Mutating a nanobody against a bacterial limonene-1,2-epoxide hydrolase domain

Target sequence: MAEPVEDPETIIREFCASWPERSVDRFLDFFTEDAVYHNMPLEPVTGKNGIREVLNLFLPAQEIEAEVVHLAARGNLVFTERIDRFRFGDKRVALPCAGVFEIRDGKIAAWRDYFDLATWQRQTA

Starting nanobody: EVQLVESGGGLVQAGGSLRLSCVASGITDDWRTLAWYRQPPGNERDWVATIFGDVTIYADSVKGRFTVSRDNAKNTLYLQMNSLEPEDTATYYCWDFRNSIWGQGTLVTVSS

This is the structural model for those sequences.
Amino acid sequence: MAEPVEDPETIIREFCASWPERSVDRFLDFFTEDAVYHNMPLEPVTGKNGIREVLNLFLPAQEIEAEVVHLAARGNLVFTERIDRFRFGDKRVALPCAGVFEIRDGKIAAWRDYFDLATWQRQTA
Amino acid sequence: EVQLVESGGGLVQAGGSLRLSCVASGITDDWRTLAWYRQPPGNERDWVATIFGDVTIYADSVKGRFTVSRDNAKNTLYLQMNSLEPEDTATYYCWDFRNSIWGQGTLVTVSS
Repeated sequence: MAEPVEDPETIIREFCASWPERSVDRFLDFFTEDAVYHNMPLEPVTGKNGIREVLNLFLPAQEIEAEVVHLAARGNLVFTERIDRFRFGDKRVALPCAGVFEIRDGKIAAWRDYFDLATWQRQTA
Repeated sequence: EVQLVESGGGLVQAGGSLRLSCVASGITDDWRTLAWYRQPPGNERDWVATIFGDVTIYADSVKGRFTVSRDNAKNTLYLQMNSLEPEDTATYYCWDFRNSIWGQGTLVTVSS
């Protein structure tokens, strides 16, 4: 039985557009149960419980936005160039990031973000 | 080998205070994103607070009562808990986001 399948580009644009809602449950609904989330300077996490633990570190920011600069899809792969923006009280973070998403059955099965950890460190110091 | 060891838990009366410590060993870089979580008896683990750089963020349930601080020279994360309530009863864990490592936990019991 074919389920309704949005194209991978649409899925990722909706995912990024959902960030300002700051909803852990909505965020997790984009992922498969066994998804791998890997911020490349850090250790990967697997499964929705692992992803939830990582998100609890970021989604409590007072403002969160994924600015998609460029996006390209090829088959089930989506490549993004983004600026991820956060506000933590008086501090504002603008983190340039390139992300790769693997889509399976209309959900994110893998998400790899490539960014300069030192940039994050400087902006949060 | 990276290890996190929590301490400072115990029995305290409602309205009281405790300071928890989390000592990190085996970490060789400067970067520290550390968090406190807690697991009430029979419940899921809940996020409490995070520190990264000079940024501290707190769950709404503890804001204004709990303070996170860090002593980088001692590789130690602290959680100062004031105005404790029975609902704060839990095993408290620290977590190192970079290495995905949990400590063993320290039990806090708040009596009425």

The target was a bacterial limonene-1,2-epoxide hydrolase domain-containing protein. The site comprised a loop from P41 to V45, a helical stretch from E53 to L57 with P60 just beyond, strand residues F88 and K91, and a helix running from L117 to T124 and leading into A125. All structures and binding effects described here were computed rather than measured. Numbering is sequential along each chain and follows no antibody scheme.

At the outset, the nanobody's CDR1 used W31 to meet target L42, L117 and Q121, CDR2 covered the area around F88 and T124, and CDR3 reached the L42 loop and the E53 helix. Framework residues Y37, W47 and W102 lined that helix too. Each step mutated the reference, the best nanobody so far, and was compared with it.

The first step, D54G in CDR2, was expected to leave affinity about the same. Glycine gave up the aspartate's contact with target A125 but kept the backbone hydrogen bond to T124, suggesting that the side chain contributed little. The starting design remained the reference.

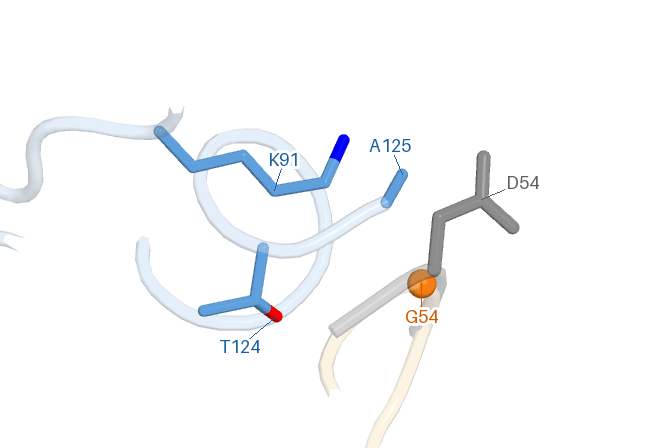
D54G near target K91, T124 and A125, with the old side chain gray, the new one orange and target residues blue. Dashes in these pictures mark polar contacts in a single prediction; the discussion ignores those that don't recur across predictions.

T50L+G53Q, both in CDR2, was expected to reduce affinity sharply. Binder T50 had only grazed target L57, and G53 had brushed T124 and A125. The variant could not be placed reliably on the target. Crowding was plausible, since both residues grew, but their effects could not be separated.

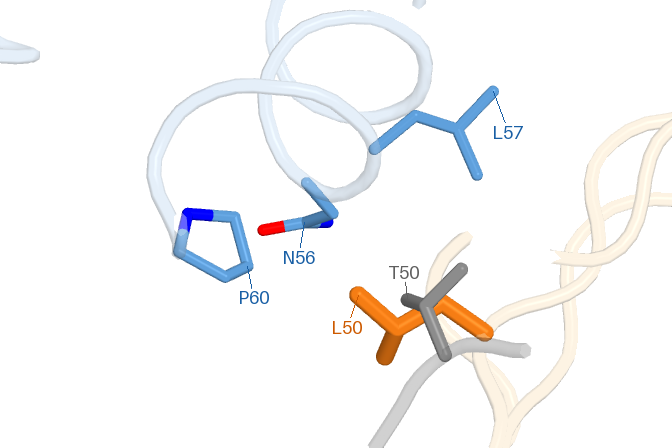
T50L beside target N56, L57 and P60.

G53R alone also brought a large expected reduction in affinity, again without a dependable binding mode. Despite its marginal contact with target T124 and A125, the glycine evidently mattered. It may have left necessary room at the helix end, or allowed a turn that other residues adopt poorly.

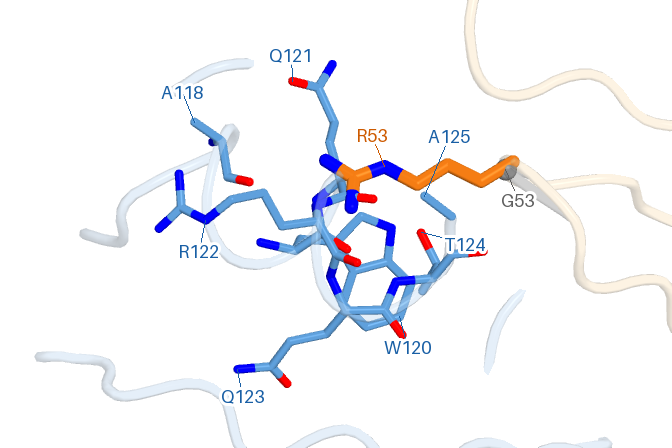
G53R overlaid on the reference pose, near target W120 to A125.

With T50R+F97G, affinity was expected to fall steeply. In CDR3, F97 had rested against target L42, V54 and L57. The pair removed that ring and introduced a long, charged side chain near L57. Either could have upset this hydrophobic patch, and no trustworthy pose emerged to show which.

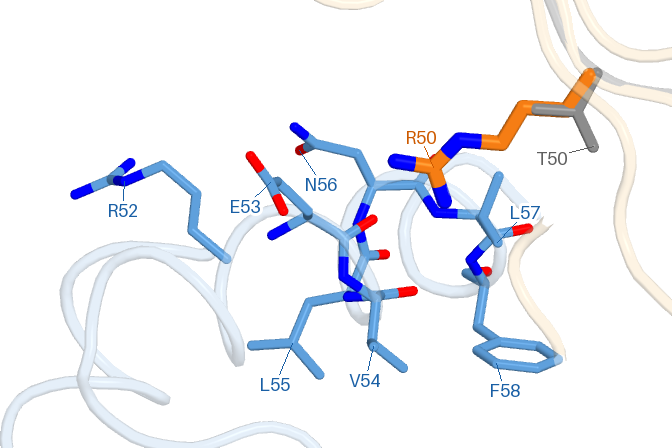
T50R superimposed on the reference pose, beside target R52 to F58.

W95M+F97I in CDR3 was likewise expected to reduce affinity greatly, leaving the binding geometry uncertain. W95 had lain against target E53, next to the patch covered by F97. Both replacements were hydrophobic, so greasiness alone apparently could not stand in for the shapes of the two rings.

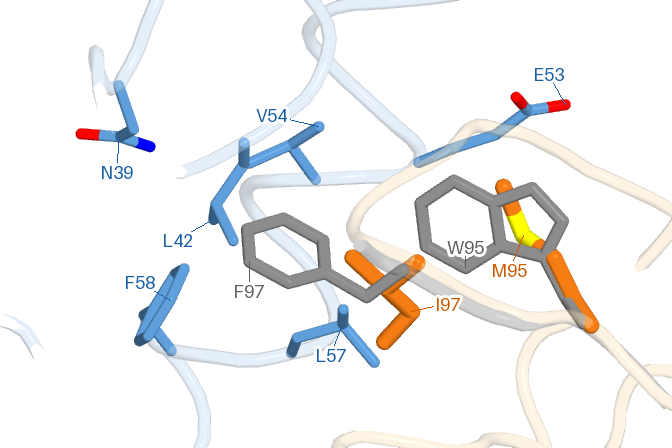
W95M+F97I laid onto the reference pose, with target L42, E53, V54 and L57.

T33I+F97A was expected to enhance affinity and became the reference. In CDR1, T33 had scarcely reached target L57, whereas isoleucine contacted both L57 and L42. A97 retained only L57 from the phenylalanine's contacts, and binder W31 lost L42. Isoleucine may have taken over the hydrophobic patch as alanine made room, though neither mutation was tested alone. Clearly the ring at 97 was dispensable in this setting.

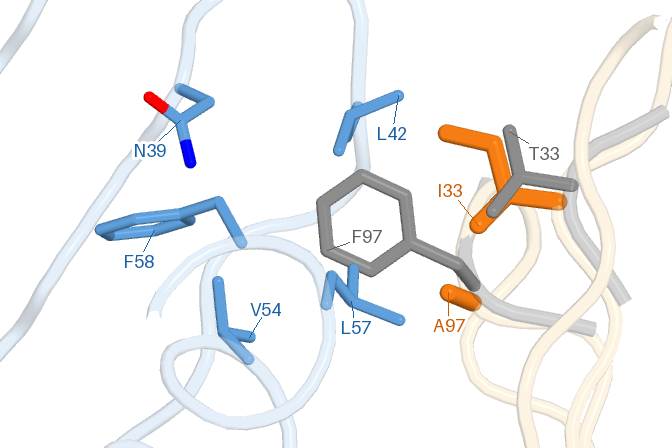
T33I+F97A among target L42, V54, L57 and F58.

R32Y in CDR1 made no appreciable difference to expected affinity and was not kept. Arginine had no persistent target contact, while tyrosine settled against L117 and Q121. However, neighboring W31 lost those same residues along with W120, so one aromatic seemed merely to substitute for another.

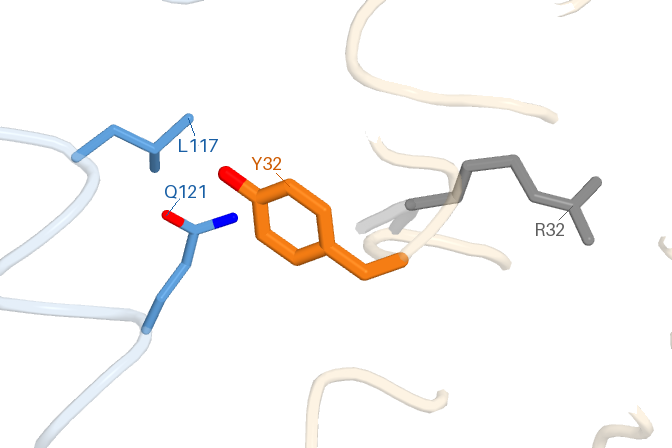
R32Y next to target L117 and Q121.

For R98V in CDR3, expected affinity was also essentially unchanged, and the reference stood. Valine preserved the contact with target L42 and the backbone hydrogen bond to E43 but lost L117. Elsewhere, framework R45 gained a salt bridge to target E53. The backbone pairing probably mattered more here than the arginine's charge.

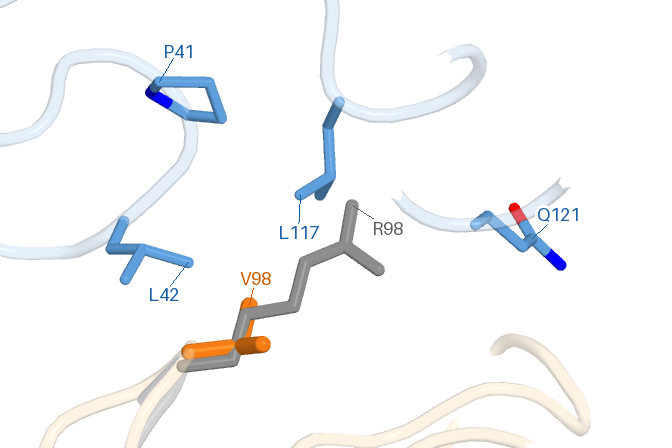
R98V with target P41, L42, L117 and Q121.

S100N in CDR3 was expected to enhance affinity and was carried forward. Serine had simply leaned against target E43, whereas asparagine formed a hydrogen bond to the backbone of P44. Proline offers a carbonyl but no backbone NH, and the longer amide side chain presumably supplied a donor at the right distance.

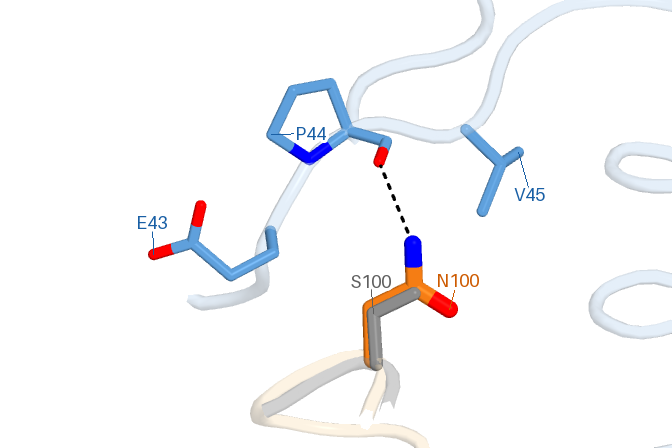
S100N beside target E43, P44 and V45.

D54G+V55I in CDR2 was expected to reduce affinity. G54 kept the backbone bond to target T124 but not the A125 contact, and isoleucine met F88, K91 and T124 just as valine had. Meanwhile, binder I57 lost F88 and R98 lost L117. Since D54G had been neutral earlier, the extra bulk at 55 was the likelier cause.

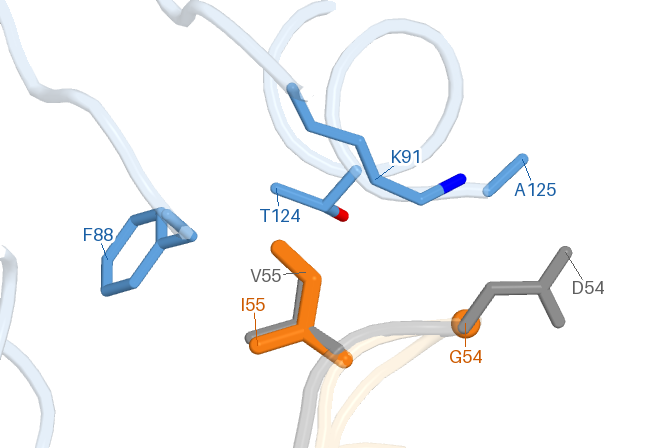
D54G+V55I near target F88, K91, T124 and A125.

I33F+D54S+I57L left expected affinity roughly where it was and was set aside. F33 extended beyond target L42 and L57 to F58, L117 and W120. S54 added hydrogen bonds to the backbone of T124 and A125, and the new leucine kept the isoleucine's contacts with P60 and F88. Losses elsewhere may have offset these gains, as binder V55 parted from K91 and T124, and R98 from L117.

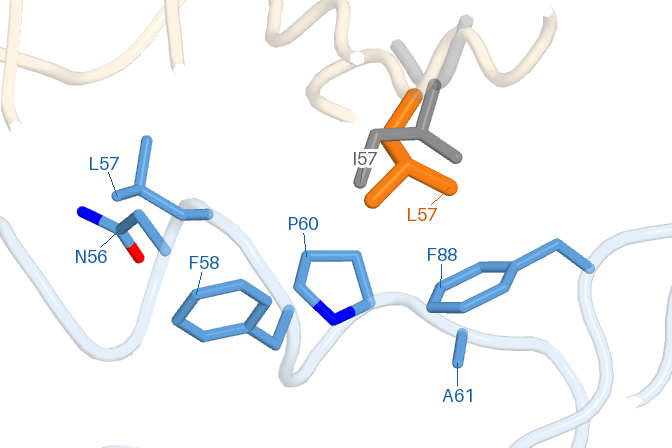
I57L with target N56, L57, P60 and F88.

A large reduction in affinity was expected from F52R in CDR2. The phenylalanine had nestled among target F88, W120 and T124, and with arginine no convincing complex was found. This largely aromatic pocket probably suited a flat, nonpolar ring much better than a flexible, charged chain.

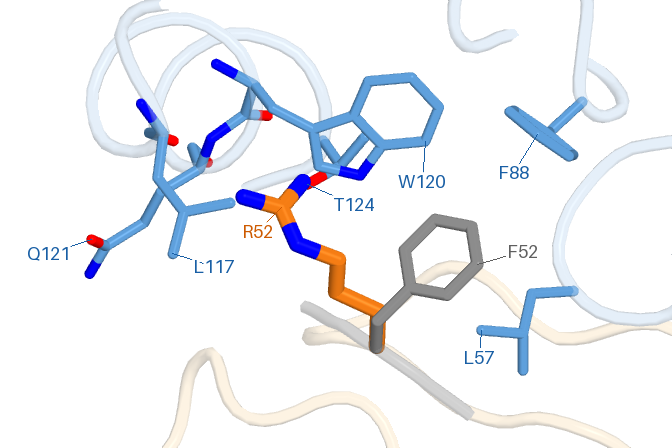
F52R overlaid on the reference pose, among target F88, W120 and T124.

D54G+V55I+R98V was expected to reduce affinity as well. Both backbone bonds survived and I55 retained the valine's partners, while the contacts with target A125 and L117 at binder 54 and 98 disappeared. Those losses had been tolerated individually, so the contacts explained little. Suspicion again fell on V55I, although it was never isolated.

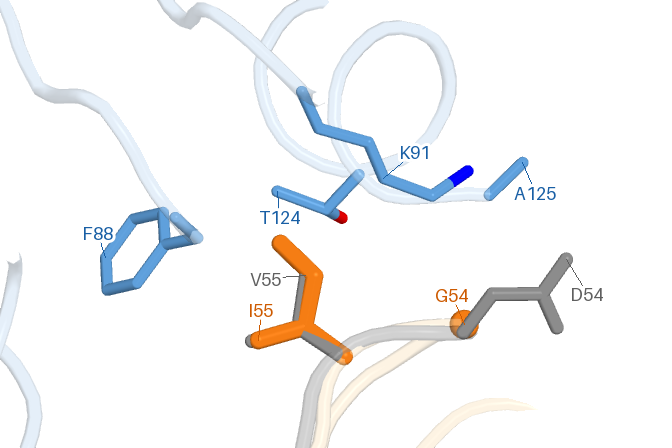
D54G+V55I beside target F88, K91, T124 and A125.

R32Y+D54G+I57N gave an expected enhancement of affinity and became the reference. This time Y32, like the arginine, had no lasting target contact. G54 kept its bond to T124 while releasing A125, N57 held P60 but lost F88, and binder R98 lost L117. The contacts did not account for the gain. R32Y and D54G had each been neutral on earlier references, which pointed tentatively to I57N or to the combination.

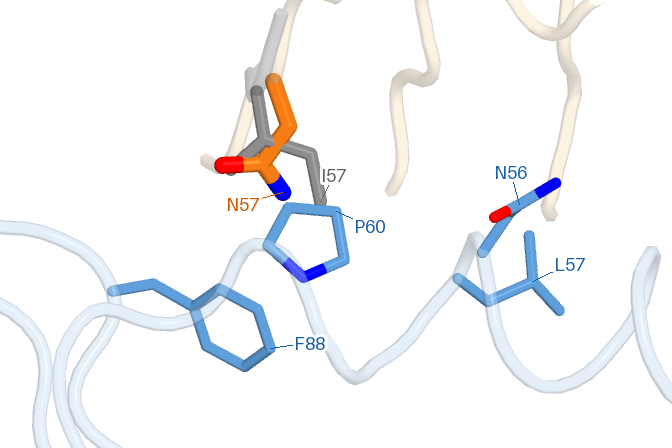
I57N near target N56, L57, P60 and F88.

T50M+G53Q+N100Y was expected to reduce affinity severely and yielded no reliable pose. Binder T50 had skimmed target N56 and L57, G53 had grazed T124, and N100 had bonded to the P44 backbone. All three residues grew. Losing the glycine could have been enough, judging by G53R, but the other mutations may have contributed.

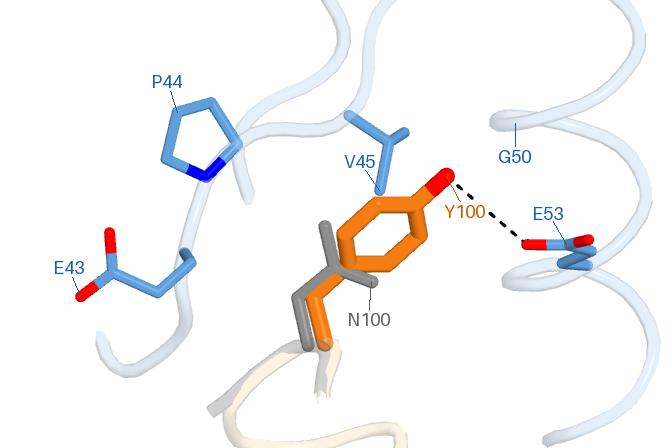
N100Y beside target E43, P44, V45 and E53.

F52I+N100R was expected to reduce affinity markedly, although a pose was obtained. I52 kept target W120 and picked up L57 but lost F88 and T124. R100 lay along E43 and V45 without the hydrogen bond to P44. Binder T50 settled against L57 and G54 gained hydrogen bonds to K91 and T124, while Y37 lost E53 and V55 lost K91. The new contacts apparently could not replace the ring and the amide, whose separate shares remained unknown.

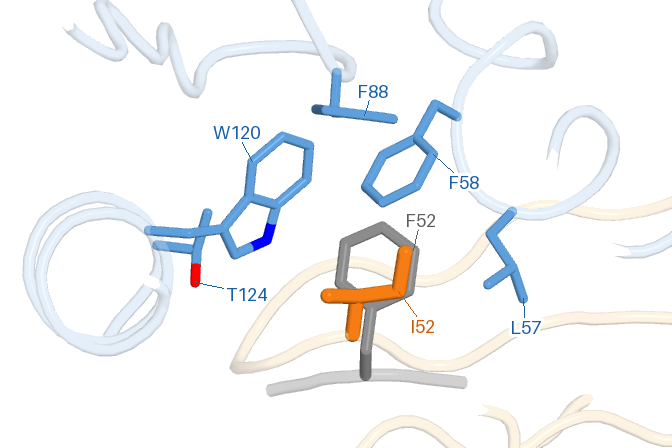
F52I among target L57, F88, W120 and T124.

W95Y+R98Q in CDR3 was expected to reduce affinity. Tryptophan had spanned target E53, V54 and L57, whereas the smaller tyrosine only brushed V45 and V54. Q98 preserved the L42 contact and the backbone bond to E43. In CDR1, D30 gained a hydrogen bond to Q121 and Y32 reached W120 and Q121, but W31 lost those two residues and L117. Because position 98 had tolerated valine, losing the indole seemed the more probable cause.

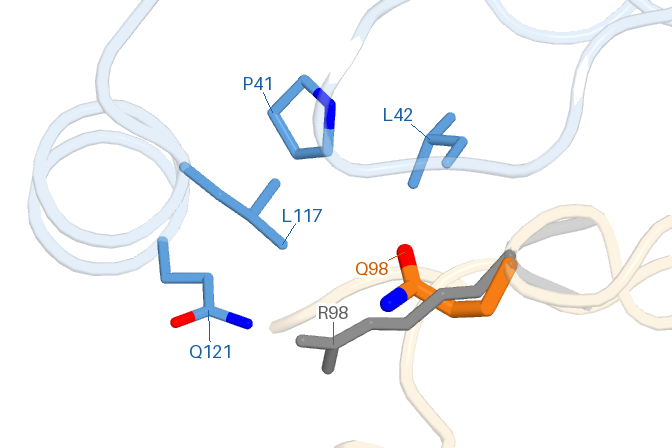
R98Q with target P41, L42, L117 and Q121.

The best design overall therefore carried R32Y+T33I+D54G+I57N+F97A+S100N. It had a confidently modelled interface and was expected to enhance affinity greatly over the starting nanobody.

Final nanobody: EVQLVESGGGLVQAGGSLRLSCVASGITDDWYILAWYRQPPGNERDWVATIFGGVTNYADSVKGRFTVSRDNAKNTLYLQMNSLEPEDTATYYCWDARNNIWGQGTLVTVSS

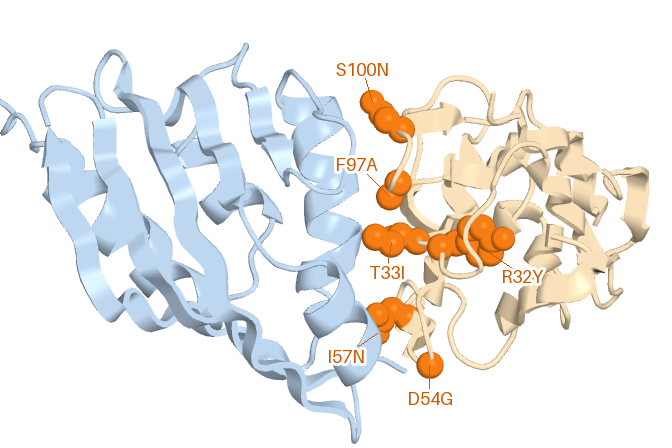
The final complex, with the target pale blue, the nanobody pale orange and the mutated side chains as orange spheres.

The predictions favored hydrophobic cover for target L42 and L57, supplied by binder I33 together with a small A97. They also favored aromatic rings at three places: F52 among target F88, W120 and T124, W95 along E53, V54 and L57, and W31 against L117, W120 and Q121. Framework Y37, W47 and W102 supported the contact from E53 to P60. The preferred polar links went to the target backbone, with the N100 amide bonding to P44 and the main chain at binder 54 and 98 pairing with T124 and E43. Those two positions tolerated different side chains, and 57 did not need to be hydrophobic.

The predictions most clearly disfavored arginine in place of G53 or F52. Larger residues at 50, isoleucine at 55, and replacements for W95 or N100 also fared poorly, though only in combinations. On this target, well-fitted side chains and backbone hydrogen bonds appeared to count for more than simply adding contacts.